Nanobody design against a Hypocreales stress-response A/B barrel protein

A glycine, flanked by an aspartate and a lysine, leaves its backbone open to contact in a loop of the target, a stress-response A/B barrel domain-containing protein from Hypocreales. That loop and nearby helical surface form the site for the nanobody binder studied here. All structures and effects on binding are computed, not measured.

Target sequence: MAERVHRVTMFKLPDQAKQQKLIQAYKTVDQTNQKDGKPYILSLAVGPTEEDPRSQGYTVVCKTEFAGMDEMKYYDESCQAHQALKDIAKELGVEGILTVYFKPQLTGGASP

Starting nanobody: EVQLVESGGGLVQAGGSLRLSCAASGRTSSINSMGWFRQAPGKERTFVARIFWINDITYYADSVKGRFTISRDNAKNTVYLQMNSLKPEDTAIYYCAANARLPSGGLKEYWGQGTQVTVSS

Backbone model:
């Protein structure tokens, strides 16, 4: 079976009011993402980082999941909802961005 | 549940116009978007247009951009597809679709029965 692609993007954005604007922009991504007219982002979680000296100045984190690499690349290259978020992040003056994505080699965790 | 009823299909000459309507009923407060898909004979159903309740954001398939306009009437839970400059290639059954948030948190997609649009040369 094809494994989902997981993506983590973290932002350096010290101003708390701007952090909330960025998080609100992700609400629009969740509500309006589409590929060929259908929502394609399988999971989205975004929030401010909790205080921790290891955070290295990252203050907002978003985790997304996609059905495969094609959908992740569409998110990167073609998704209009994501482009609108990128424009907002630039306007807010984000000081740094770290993005990684991967296919899990192990999936675990306690059942709910 | 959500029910969708399309109307406004018919026969039109190439270059002409039609306006499709889709009325939603039932659990309509949970709807977050509505749109149109179409299916030509022997082909897969393909995307046409969608409008989202948030800021009335719209998306269009490339083949209809500039010719078709999707809009909605908030008061009536109805969306419209204005189709201008119609071509024989637009001939298809047009289906209304809606996405609604379930109480469990997921999205469910609802479909209408479809309305035929035929464009003669």
């Amino acid at each position: 079976m094809a494994e989902r692609v997981h993506r983590v993007t973290m932002f350096k954005l010290p101003d708390q009011a701007k952090q909330q604007k960025l998080i609100q922009a992700y609400k629009t991504v969740d509500q309006t993402n589409q590929k060929d007219g259908k929502p394609y982002i399988l999971s989205l979680a975004v929030g401010p980082t909790e205080e921790d000296p290891r955070s290295q100045g990252y203050t907002v984190v978003c985790k997304t999941e996609f059905a495969g690499m094609d959908e992740m690349k569409y998110y990167d290259e073609s998704c209009q909802a994501h482009q609108a978020l990128k424009d907002i992040a630039k306007e807010l003056g984000v000081e740094g961005i770290l993005t990684v994505y991967f296919k899990p080699q192990l999936t675990g965790g306690a059942s709910p | 549940e959500v029910q969708l009823v399309e109307s406004g299909g018919g026969l039109v000459q190439a270059g002409g116009s039609l306006r499709l309507s889709c009325a939603a009923s039932g659990r309509t407060s949970s709807i977050n978007s509505m749109g149109w898909f179409r299916q030509a004979p022997g082909k897969e159903r393909t995307f046409v247009a969608r409008i989202f309740w948030i800021n009335d954001i719209t998306y269009y398939a490339d083949s209809v951009k500039g010719r078709f306009t999707i809009s909605r009437d908030n008061a009536k839970n109805t969306v419209y597809l204005q189709m201008n400059s119609l071509k024989p290639e637009d001939t298809a059954i047009y289906y209304c679709a809606a996405n609604a948030r379930l109480p469990s948190g997921g999205l469910k997609e609802y479909w209408g029965q479809g309305t035929q649009v035929t464009v003669s040369s």

Numbering is sequential along each chain and follows no antibody scheme. At the start, the binder's framework residues F37 and F47 cover the target's D36, G37 and K38, and R50 in CDR2 hydrogen-bonds to the G37 backbone. Also in CDR2, F52, I54 and Y59 lie across target residues T28, Q31, T32, Q34 and Q80. In CDR3, L107 rests on the target's P39, while R101 and E109 form salt bridges with its D30 and K38.

Trial 1 makes the change I54Y in CDR2, and predicted affinity is higher. Isoleucine touches the target's T28 and Q31, whereas tyrosine also reaches K27 and T32. The broad ring probably covers more of this helix, and its hydroxyl suits the polar surroundings. The binder's F52 and N99 also gain contacts with the target's Q34 and P39, respectively. I54Y is carried forward.

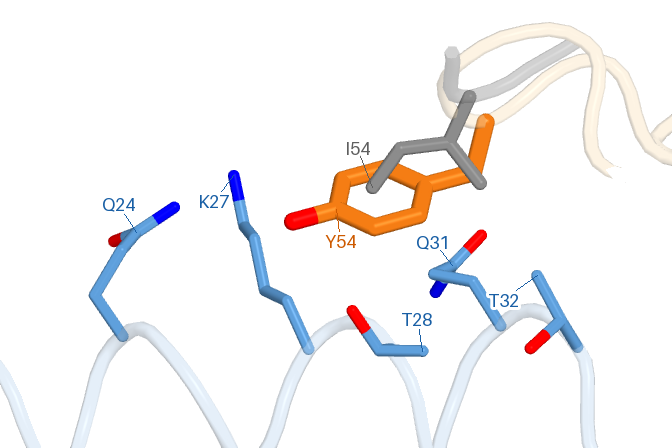
I54Y beside target Q24, K27, T28, Q31 and T32, with the old side chain gray, the new one orange and target residues blue. Here and below, any dashes link polar atoms that lie close in one sampled model; a bond that most other predictions lack is treated as absent in the text.

Trial 2 tries I57V/E109L, which brings a large predicted loss. In the best design so far, I57 in CDR2 touches the target's T32 and E109 pairs with its K38, but the variant cannot be placed reliably. Leucine cannot balance the lysine's charge, a plausible cause, although the shorter valine may contribute.

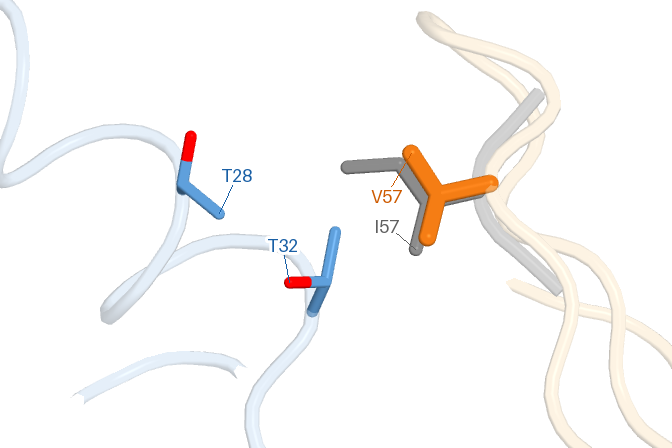
I57V near target T28 and T32, with the variant laid onto the earlier design's pose.

Trial 3 tests E109Y alone, and the calculation strongly disfavors it. The salt bridge partner of the target's K38 is again removed, and no dependable binding mode emerges. Tyrosine can hydrogen-bond but is uncharged, which suggests that this CDR3 position needs the negative charge itself.

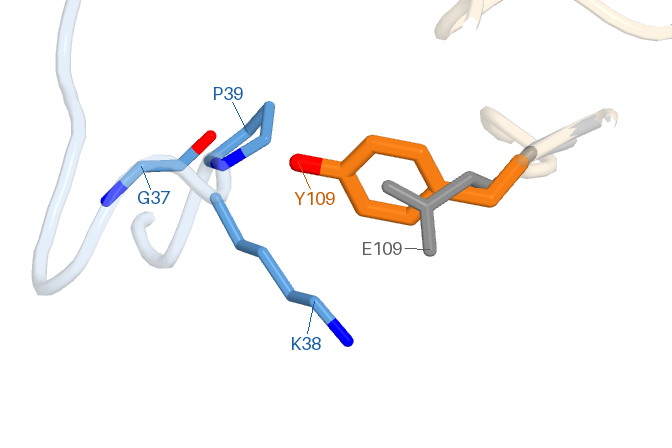
E109Y near target G37, K38 and P39, superimposed on the earlier design's pose.

Trial 4, Y59F in CDR2, underperforms badly in silico. The tyrosine contacts the target's T32, Q34 and Q80 and hydrogen-bonds to both the side chain and backbone of T32. With phenylalanine, the binder's position becomes uncertain. Only a hydroxyl is removed, so polarity seems to matter among these threonine and glutamine side chains.

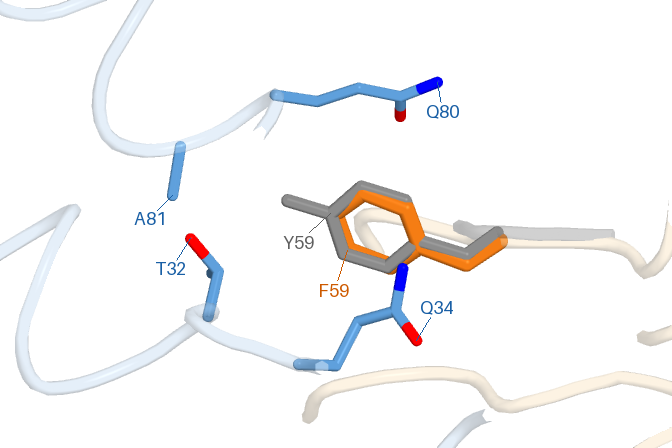
Y59F with target T32, Q34, Q80 and A81.

Trial 5 combines R50Q/I57S in CDR2, for a predicted gain. Glutamine keeps arginine's hydrogen bond to the target's G37 backbone and also fits against that glycine, perhaps helped by being shorter and neutral. Serine only grazes the target's T32, where isoleucine made fuller contact. The binder's N32 gains a hydrogen bond to the target's Q31 backbone, while Y59 loses its T32 backbone bond and packing. This trial cannot divide the credit, and both changes join I54Y in the best design so far.

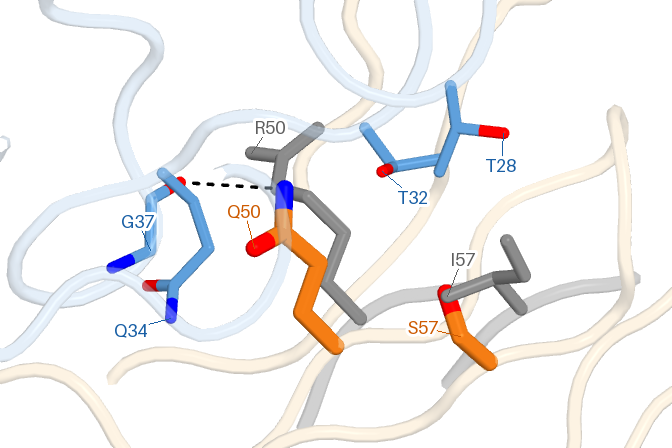
R50Q/I57S with target T28, T32, Q34 and G37.

In trial 6, F52H/N55S in CDR2, predicted affinity is much lower. F52 lies against the target's Q31, T32 and Q34, while N55 only brushes T28 and T32. The variant has no reliable placement. Swapping a well-packed ring for a smaller, polar one is the likelier cause, but the two changes are not separated.

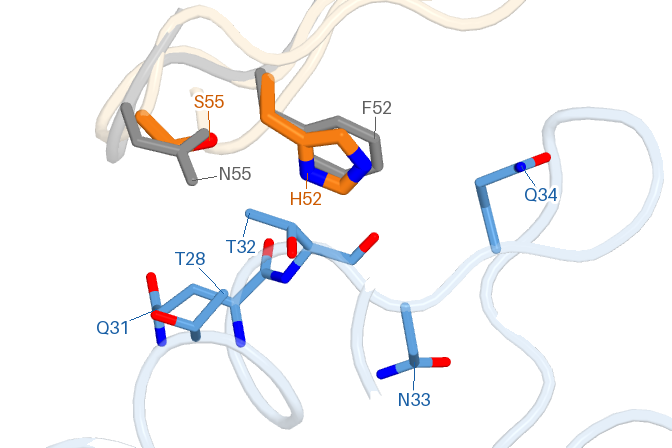
F52H/N55S near target T28, Q31, T32, N33 and Q34, laid onto the earlier design's pose.

Trial 7 makes F52V, which is far inferior by the score. The model no longer settles on a complex. Valine remains hydrophobic but is short and branched, and probably cannot span the target's Q31, T32 and Q34 as the ring does.

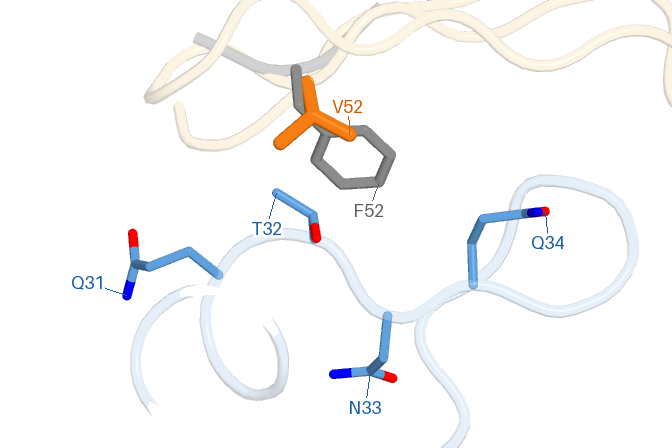
F52V near target Q31, T32, N33 and Q34, superimposed on the earlier design's pose.

Trial 8, N32T in CDR1, gives a large predicted loss. The binder's asparagine hydrogen-bonds to the target's Q31 backbone, and with threonine the docking is uncertain. Threonine is polar too, but its hydroxyl sits closer to the main chain and may not reach the same partner.

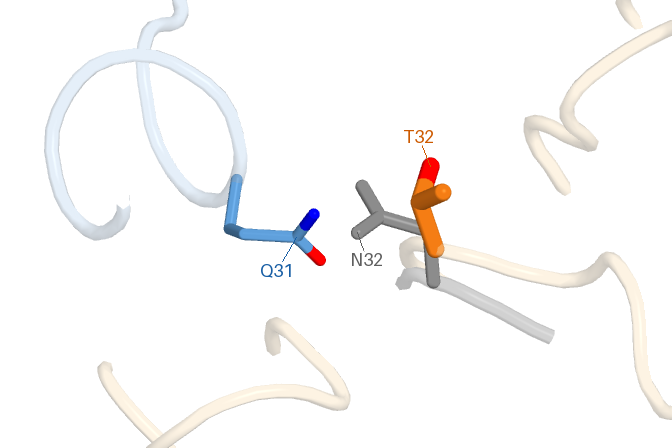
N32T beside target Q31.

Trial 9 tests the reversal Q50R, and predicted affinity is much lower. Arginine keeps the hydrogen bond to the target's G37 backbone but lacks glutamine's packing there. The binder's F37 also loses contact with G37, and the salt bridge from E109 to the target's K38 disappears. The longer, positive side chain may unsettle the loop contacts. Arginine coexists with those contacts in the starting design, so this preference for glutamine is shown only alongside S57.

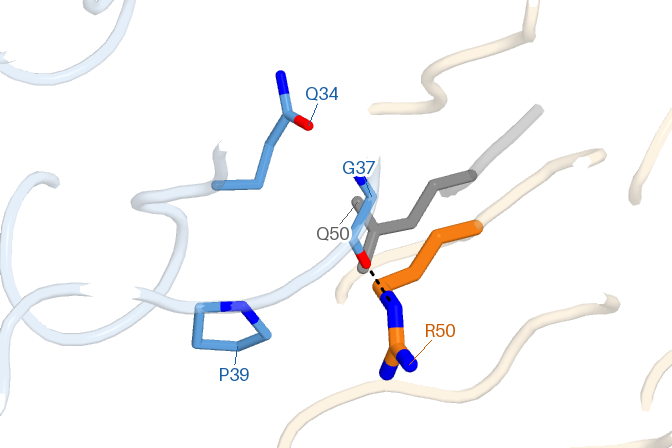
Q50R with target Q34, G37 and P39.

With F52M, trial 10 is heavily disfavored by the calculation. The ring against the target's Q31, T32 and Q34 gives way to a flexible chain, and no trustworthy arrangement results. Methionine is close to phenylalanine in size, so together with the valine result this points to a need for a flat, rigid surface.

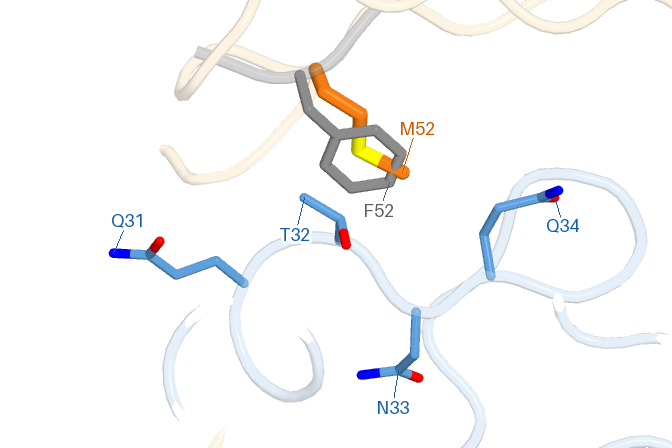
F52M with target Q31, T32, N33 and Q34.

Trial 11 pairs N55S/R101L and underperforms by a wide margin in silico. In the best design so far, N55 only skims the target's T28 and T32, and R101 in CDR3 now only skims its D30 and Q31. Even so, the variant cannot be docked with confidence. Such light contacts do not explain the result, and neither change is isolated.

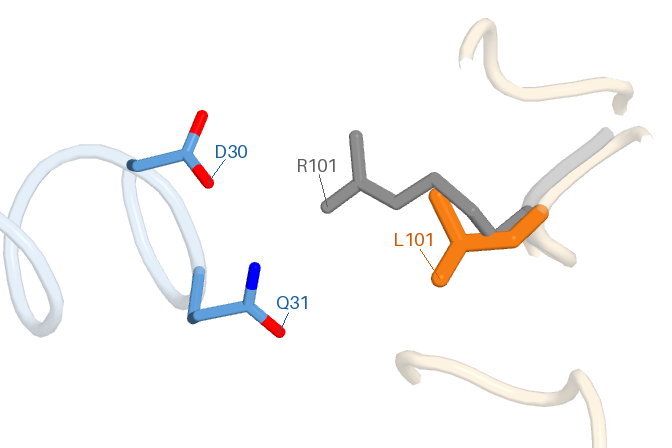
R101L near target D30 and Q31, with the variant laid onto the earlier design's pose.

Trial 12, Y54S/R101L, is much inferior by the score. Y54 covers the target's K27, T28, Q31 and T32 and at this stage also hydrogen-bonds to Q24, while R101 has only faint contact with D30 and Q31. The variant's placement is unresolved. Serine retains a hydroxyl but lacks the ring's reach and area, a likely cost, though R101L may share responsibility.

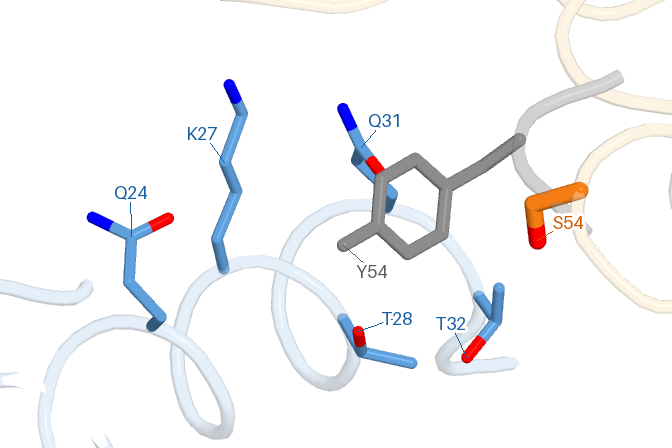
Y54S with target Q24, K27, T28, Q31 and T32.

For trial 13, Q50Y/Y54V, the predicted loss is large. The changes replace the binder's partners for both the target's G37 and its helix from Q24 to T32, and no convincing complex is found. Tyrosine may be too bulky beside the glycine, and valine too small to cover the helix. Either could account for the outcome.

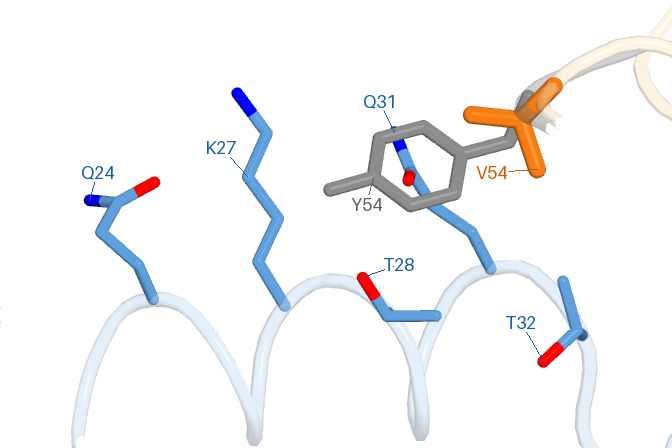
Y54V with target Q24, K27, T28, Q31 and T32.

Trial 14 makes Y59H, and predicted affinity is about the same. Histidine keeps tyrosine's contacts with the target's Q34 and Q80 and adds hydrogen bonds to both. A polar ring appears to suit these glutamines, although the added bonds bring no net benefit, perhaps because they replace bonds to water. Y59 stays.

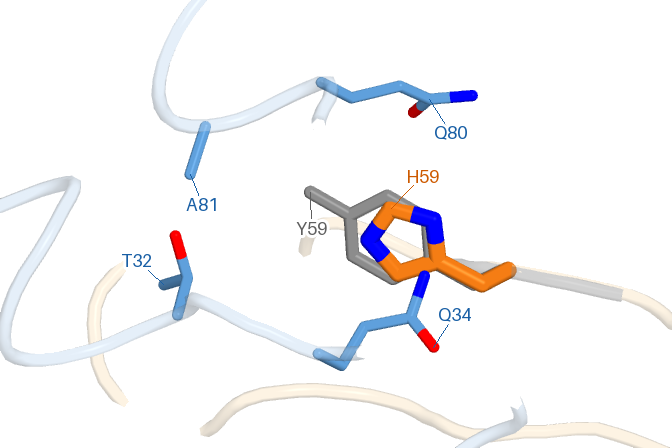
Y59H with target T32, Q34, Q80 and A81.

Trial 15 tries Y59F/L107F, which the calculation strongly disfavors. F59 still lies against the target's Q34 and Q80, and F107 in CDR3 rests on its P39 as leucine does, so the contacts leave the drop unexplained. It agrees with the earlier Y59F result, but extra bulk at position 107 could also be responsible.

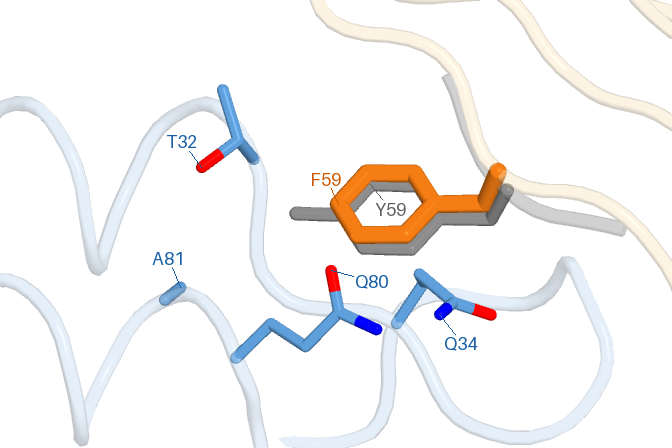
Y59F beside target T32, Q34, Q80 and A81.

In trial 16, Q50R/W53N in CDR2, predicted affinity is far lower. Q50 fits against the target's G37 and bonds to its backbone, W53 has no consistent target contact, and the variant finds no reliable binding mode. Q50R alone already causes a large predicted loss, so little can be concluded about W53N.

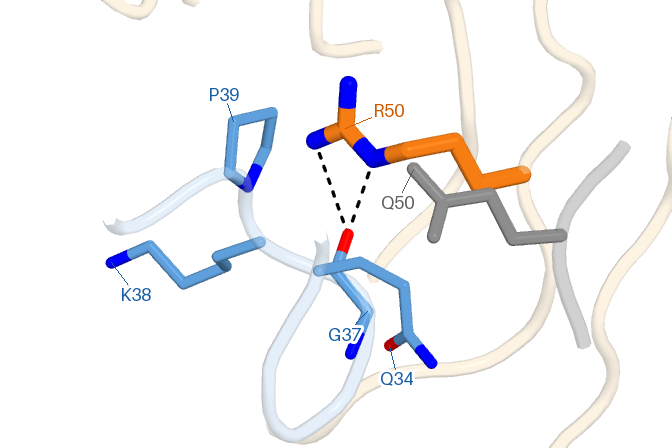
Q50R with target Q34, G37, K38 and P39.

The best design overall comes from trial 5 and carries R50Q/I54Y/I57S. It far outperforms the start in silico, and its predicted interface is moderately confident.

Final nanobody: EVQLVESGGGLVQAGGSLRLSCAASGRTSSINSMGWFRQAPGKERTFVAQIFWYNDSTYYADSVKGRFTISRDNAKNTVYLQMNSLKPEDTAIYYCAANARLPSGGLKEYWGQGTQVTVSS

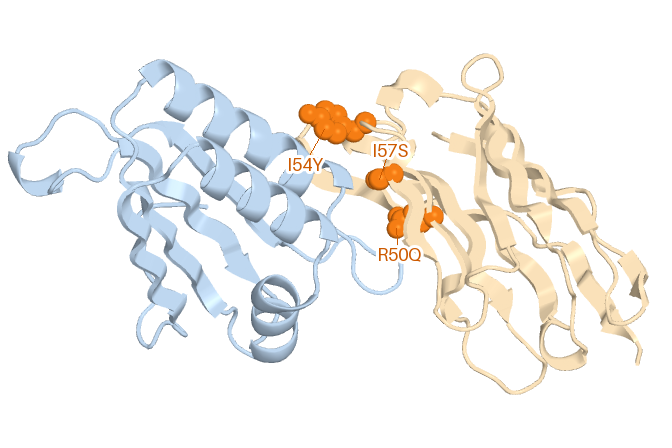
The whole final complex, with the target pale blue, the binder pale orange and side chains that differ from the start as orange spheres.

Along the target's helix, the predictions favor broad aromatic side chains supported by hydrogen bonds. The binder's Y54 spans target K27 to T32 and reaches Q24, F52 covers Q31, T32 and Q34, and N32 bonds to the Q31 backbone. Facing the target's Q34 and Q80, position 59 does best with a polar ring, either tyrosine or histidine.

At the target's loop, the predictions favor a neutral glutamine at binder position 50 against G37, in the company of S57, and a negative charge at 109 for K38. The binder's F37 and F47 cover target D36 to K38, and N99 and L107 meet P39, though none of these four is tested alone. The calculations argue against uncharged replacements for E109, valine or methionine at 52, threonine at 32, phenylalanine at 59, and arginine at 50 alongside S57. Small side chains at 54 also look unfavorable, but that evidence comes only from paired changes.